The target is a protein from Actinomycetota, annotated as a translation initiation inhibitor. The binding site centres on a helical face running from its Q-rich stretch into the adjoining loops, with further loops at the edges. No binder here has been made or tested, so every structure and every effect on binding is a prediction.

Target sequence: MPPADASVVIPPAPCPWADGAEYSQSLRVGEFVFVSGQGGFDQSGTVVVGGMAAQTRQVLDNLSVILAQHGLSLASVIRLGVHIADPADYVVFQSVRREYFSPPWPVSTAVCSGLLVEGMRIEIDAVASVTAARHGTAGTEDPTAAGGA

The starting binder is a 94-residue miniprotein: MARYDIEFRRVRAAATNLPAGGRPLTRESDGTLTVSPTKRSDGTTIYRLVALFPDGDVYLLRVTADDDTDIDEVLEVVEDVLERRRREDRRRRR

The binder lays four strands across the target's D61, S64, V65 and A68, reaching target E99 and Y100 on one side and Q43 and P12 on the other. Each edit below names a binder residue.

In the first round, how would A14→L and P37→F change predicted engagement with the target? Loop residue A14 rests on target P12, and P37, in the second strand, grazes target S102. They weaken it. L14 moves to target D19, F37 gains nothing, and the binder shifts, losing hydrogen bonds to the backbone of target A75 and Y100. The added bulk may unseat it.

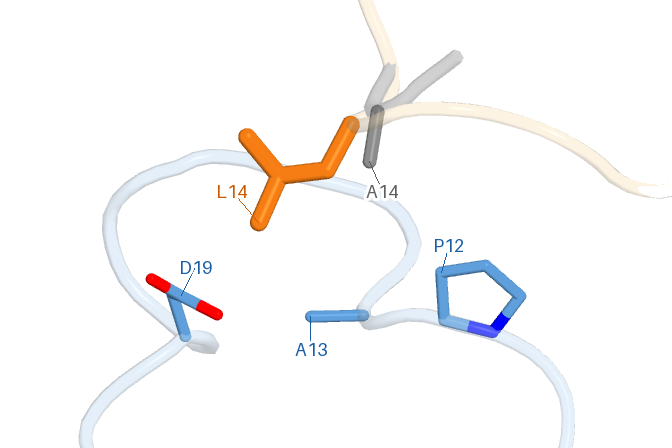
A14→L near target P12, A13 and D19, with the old side chain gray, the new one orange and target residues blue. Each close-up shows one of several predicted models, with close polar atoms joined by dashes; the text goes by what most predictions agree on, which may be fewer bonds.

Are R12→T and A15→V expected to enhance or reduce affinity? R12, in the first strand, hydrogen-bonds through its backbone to target Q43, while A15 brushes target P12. They are expected to reduce it. T12 keeps the bond and V15 has no stable contact, which does little to explain the decline.

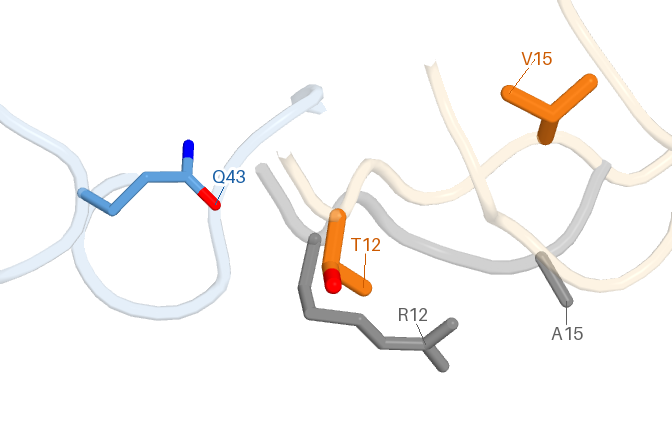
R12→T and A15→V with target Q43.

Is the binder predicted to bind better with G22→A and R40→S? Loop residue G22 skims target G71, and second-strand R40 skims target R98 and E99. No, about the same, and the starting design stays. A22 remains marginal and S40 loses touch, so neither original side chain seems to contribute much.

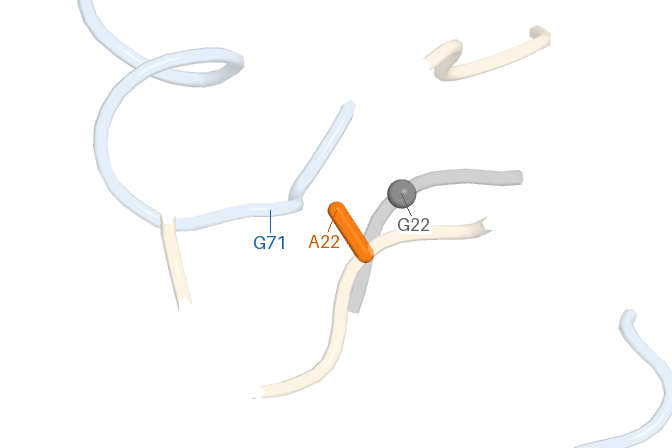
G22→A beside target G71.

Are V58→L and L60→V favourable or unfavourable for modelled binding? Both fourth-strand residues pack against target V65, and L60 also meets target D61. Strongly unfavourable. The binder adopts a different pose, with L58 on target A68 and V60 hardly reaching V65. The pair is just as hydrophobic as before, so the fit around V65 probably depends on where the longer side chain sits.

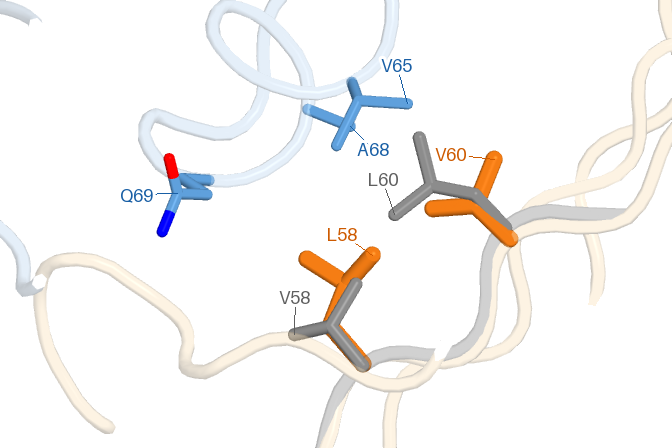
V58→L and L60→V near target V65, A68 and Q69, with the old binder overlaid on the new pose.

Do A14→P and P37→A cost any predicted binding? A14 lies against target P12, and P37 only brushes target S102. No, they gain binding, and this becomes the best design so far. The binder's new P14 packs on the target's P12 and P14, while A37 rests on target T140 and bonds to it through its backbone. Proline may stiffen the loop against a proline-rich surface, and alanine gives the strand a backbone NH that proline lacks. Either edit could be responsible.

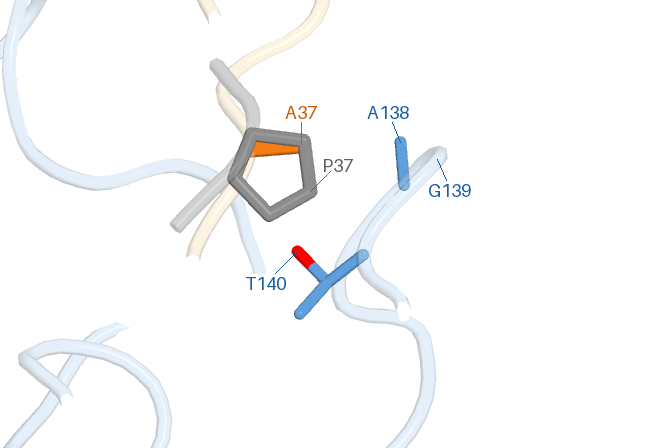
P37→A beside target A138, G139 and T140.

Is the target predicted to be bound less tightly after R12→N and R23→A? R12 makes its backbone bond to target Q43, and loop residue R23 grazes target P143. Yes, less tightly. A23 loses contact, and N12 turns to target P14, P16 and D19. The binder shifts and its R9 loses a salt bridge to target D61, a loss the new bonds apparently cannot repay.

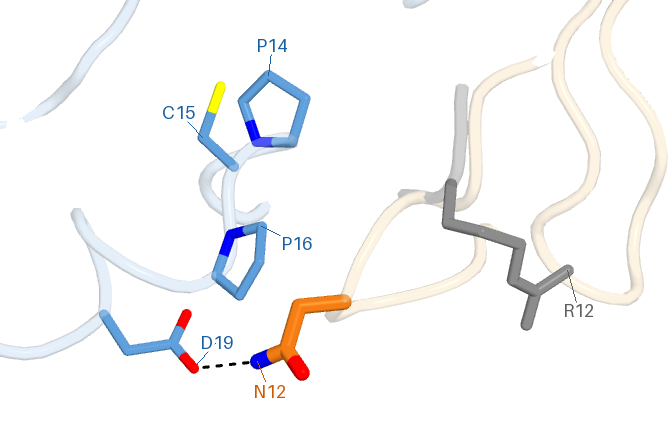
R12→N near target P14, C15, P16 and D19, with the old binder overlaid on the new pose.

What would P19→L and K39→F do to modelled engagement? Loop residue P19 sits against target Q69, H70 and G71, and second-strand K39 skims target A138. They weaken it greatly. F39 finds target P143, but L19 has no lasting contact and the pose shifts. The compact proline ring probably holds the loop against the end of the target helix.

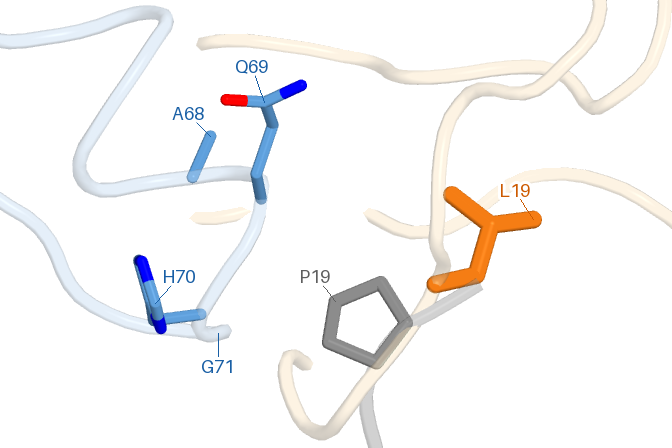
P19→L near target A68, Q69, H70 and G71.

Should T34→M and I46→R raise or lower predicted affinity? Second-strand T34 packs on target A68, G71 and L72, and third-strand I46 on target E99. They lower it. M34 keeps the same partners, but R46 hardly reaches E99 despite its opposite charge, and binder T38 loses its bond to the backbone of target Y100. Both edits remove β-branched residues, which may have steadied the strands.

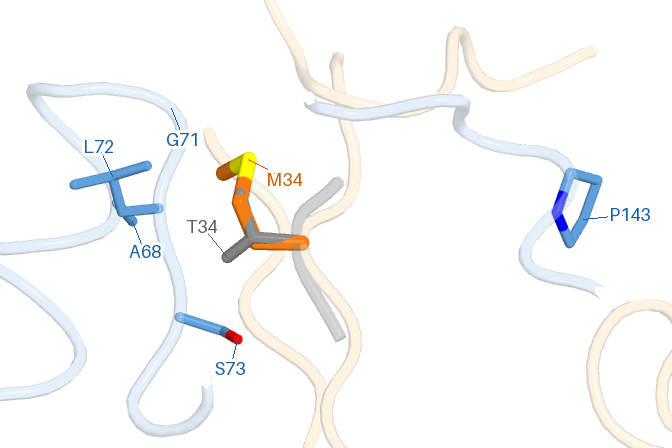
T34→M beside target A68, G71, L72 and S73.

Does the binder bind better in the model with P19→H and R23→M? P19 covers target Q69 to G71, while R23 just reaches target P143. No, worse. Neither replacement holds a contact, and the binder shifts again. Histidine's flat ring seems no substitute for proline's hold on the backbone.

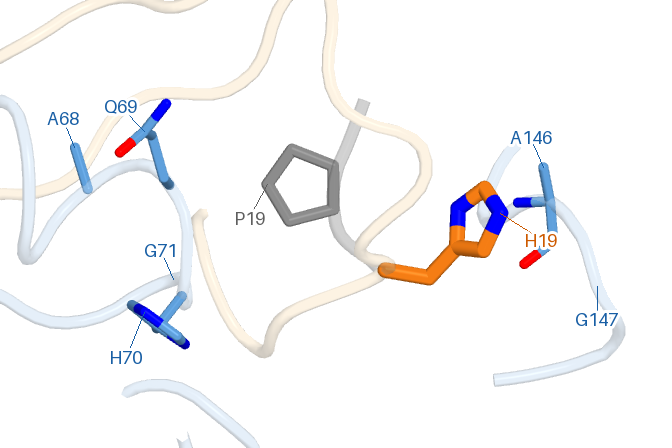
P19→H near target A68, Q69, H70 and G71.

Are P19→R and A37→L predicted to be favourable or unfavourable? P19 rests on target Q69 to G71, and A37 on target T140. Unfavourable. The pose shifts, R19 only skims Q69, and L37 bonds through its backbone to target S102 instead. Three unlike replacements now lose the same packing, which points to proline at 19, although each comes with a second edit.

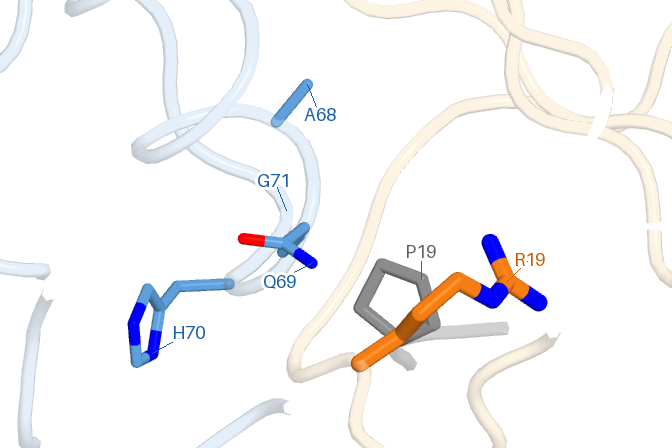
P19→R near target A68, Q69, H70 and G71.

Is there a predicted cost to I46→F and R48→L? In the third strand, I46 touches target E99, while R48 hydrogen-bonds to target E99 and Y100 and packs on Y100. No, binding holds, but the edits are not kept. In a shifted pose, F46 lies on Y100 and L48 on target S64, L74 and Y100. Hydrophobic packing seems to compensate for the lost hydrogen bonds.

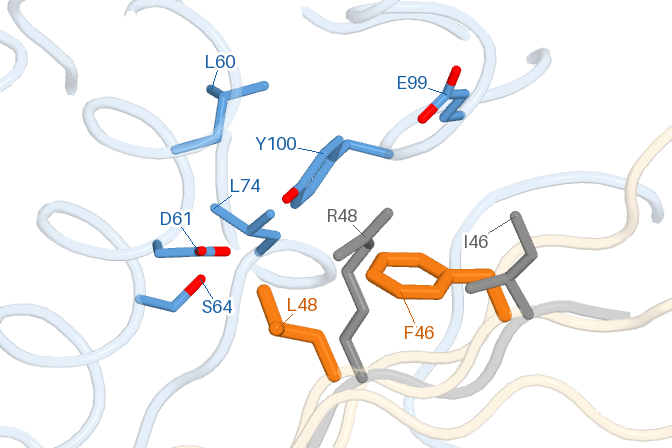
I46→F and R48→L among target S64, L74, E99 and Y100.

Will modelled binding be looser after R12→G and R23→Q? R12 has its backbone bond to target Q43, and R23 a glancing contact with target P143. Yes, looser. G12 only brushes target P14 to P16, Q23 loses touch, and the shifted binder again gives up the salt bridge from R9 to target D61. Glycine's flexibility may loosen the strand.

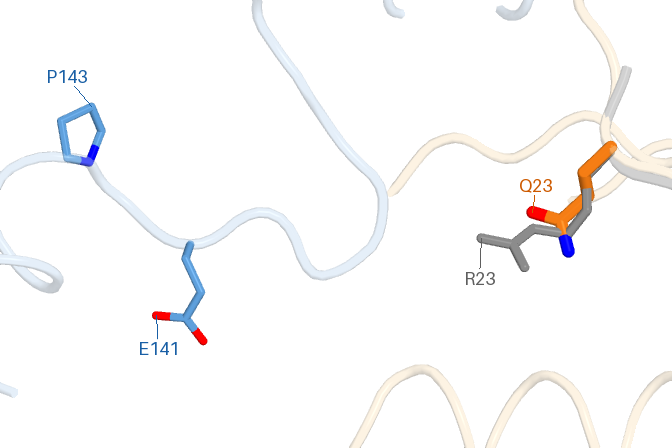
R23→Q near target E141 and P143.

How would S36→T and V50→P alter predicted engagement? Second-strand S36 lightly touches target S73, L74, A75 and T140, while third-strand V50 packs on target S64 and A68. They weaken it severely, and no reliable pose emerges. Proline is the likelier culprit, since it breaks a strand's backbone hydrogen bonding, here at the centre of the interface.

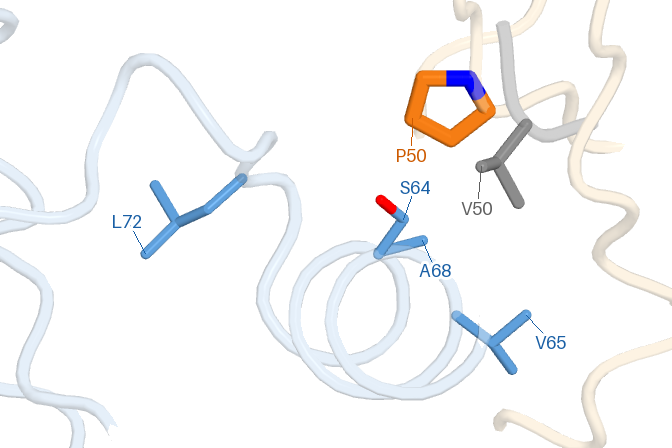
V50→P with target S64, V65, A68 and L72.

Are F8→I and V11→E expected to enhance or reduce affinity? In the first strand, F8 has no stable target contact and V11 leans on target Q43. They are expected to enhance it, and both enter the best design so far. I8 still makes no contact and E11 still packs on Q43, so the contacts leave the gain unexplained. Isoleucine may suit the strand, or glutamate its polar surroundings.

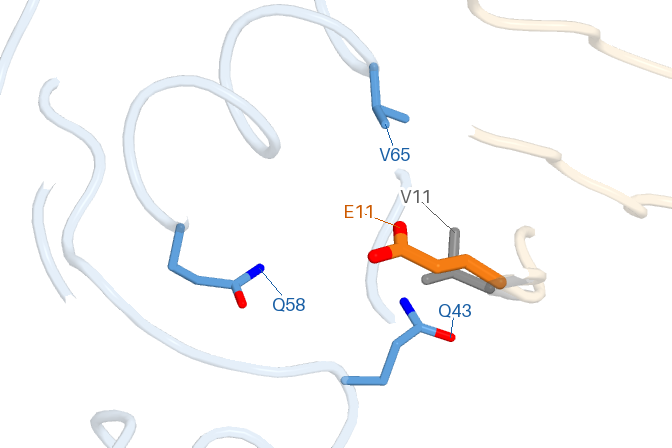
V11→E with target Q43, Q58 and V65.

Is predicted binding better with R12→N and T34→N? R12 bonds through its backbone to target Q43, and T34 sits on target A68, G71 and L72. No, worse. All these contacts survive, and N34 even adds a hydrogen bond to the backbone of L72. Asparagine's poor fit to β-strands may outweigh the extra bond.

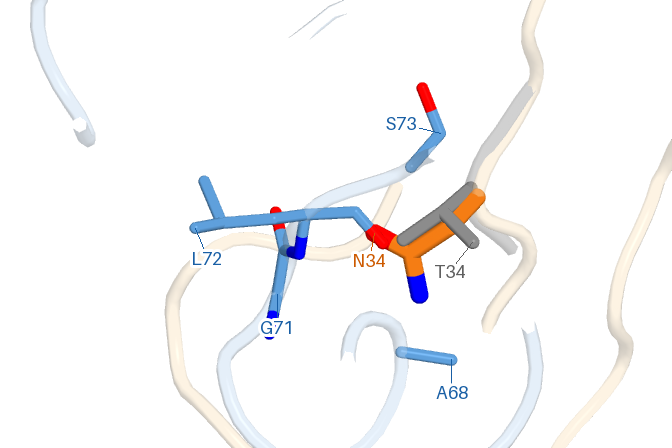
T34→N beside target A68, G71, L72 and S73.

Do T38→A and R40→Q look favourable or unfavourable in the model? Second-strand T38 packs on target E99 and bonds to the backbone of target Y100, while R40 now has no stable contact. Favourable, and both join the best design so far. A38 nestles against target Y100 and F101, Q40 bonds to the backbone of target R98, and binder K39 gains a backbone bond to target S102. Alanine may let the strand settle closer, and glutamine offers a hydrogen bond without a positive charge near R98.

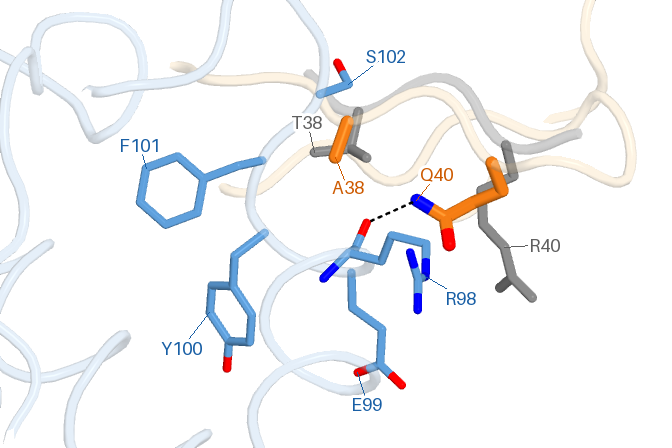
T38→A and R40→Q along target R98, E99, Y100, F101 and S102.

Do P14→L and S36→W cost any computed binding? The binder's P14 packs on the target's P14, and S36 on target L74 and A75. Yes, binding is lost. L14 bonds to the backbone of target P14 and reaches target D19, while W36 keeps its partners and bonds to the backbone of target Y100. However, binder K39 loses its bond to target S102, and binder R48 a salt bridge to target D61. The larger side chains probably disturb the surrounding fit.

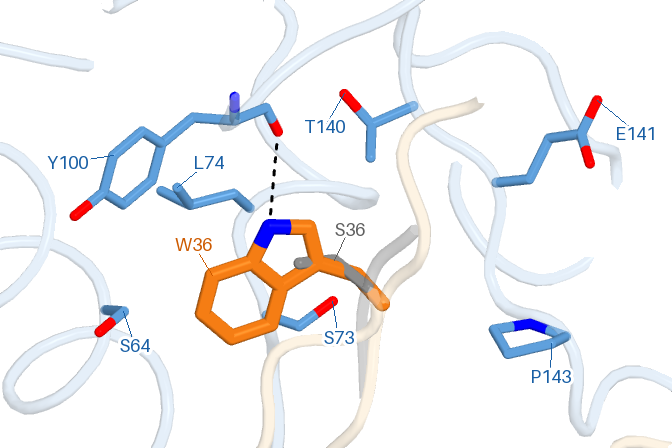
S36→W among target S64, S73, L74 and Y100.

Is the target expected to be held less tightly after T16→F and R92→A? Loop residue T16 grazes target P12, and R92, in the binder's helix, has no steady contact. No, about equally tightly, so the edits are not kept. A92 stays out of contact, while F16 packs on target P12 and Q69. Extra contact at this edge appears to add little.

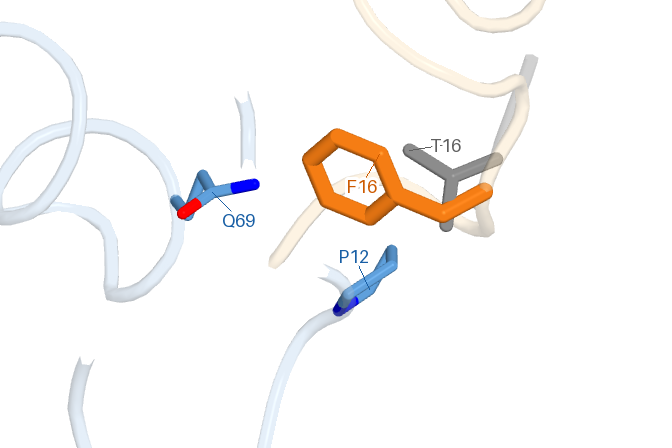
T16→F beside target P12 and Q69.

The best design overall carries F8→I, V11→E, A14→P, P37→A, T38→A and R40→Q. It is predicted to bind far better than the start, with a confidently modelled interface.

Final sequence: MARYDIEIRRERAPATNLPAGGRPLTRESDGTLTVSAAKQSDGTTIYRLVALFPDGDVYLLRVTADDDTDIDEVLEVVEDVLERRRREDRRRRR

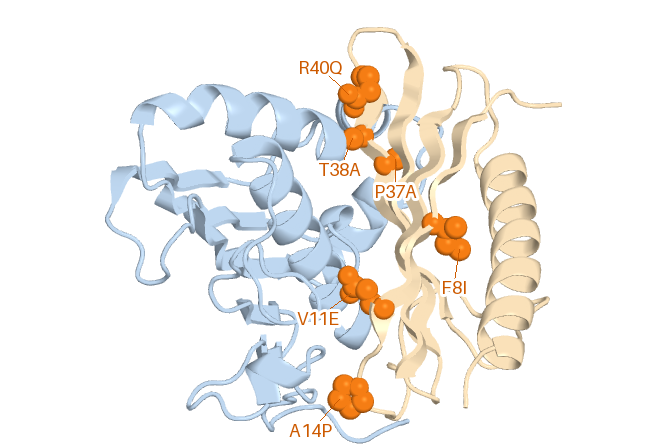
The final complex, with the target pale blue, the binder pale orange and side chains that differ from the start as orange spheres.

The predictions favour a closely fitted hydrophobic centre, with binder V50, L52, V58 and L60 covering target S64, V65 and A68. Beside it, binder R9 and R48 form salt bridges to target D61, and R48 also engages target E99 and Y100, although a hydrophobic pair at 46 and 48 does about as well. Prolines suit binder positions 14 and 19, against the target's P14 and its Q69 to G71. Along the second strand, the favoured pattern is threonine at 34, small residues at 36 to 38 and glutamine at 40, facing target L72 to A75 and R98 to S102. In the first strand, it is I8, E11 and R12, the last two against target Q43.

Because every edit comes paired, the warnings are inferences too. The predictions argue against replacing binder R12, P19 or T34, exchanging the side chains at 58 and 60, placing proline at 50, or adding bulk at 14, 36 or 37. An extra contact seems worthwhile only when the rest of the interface stays seated.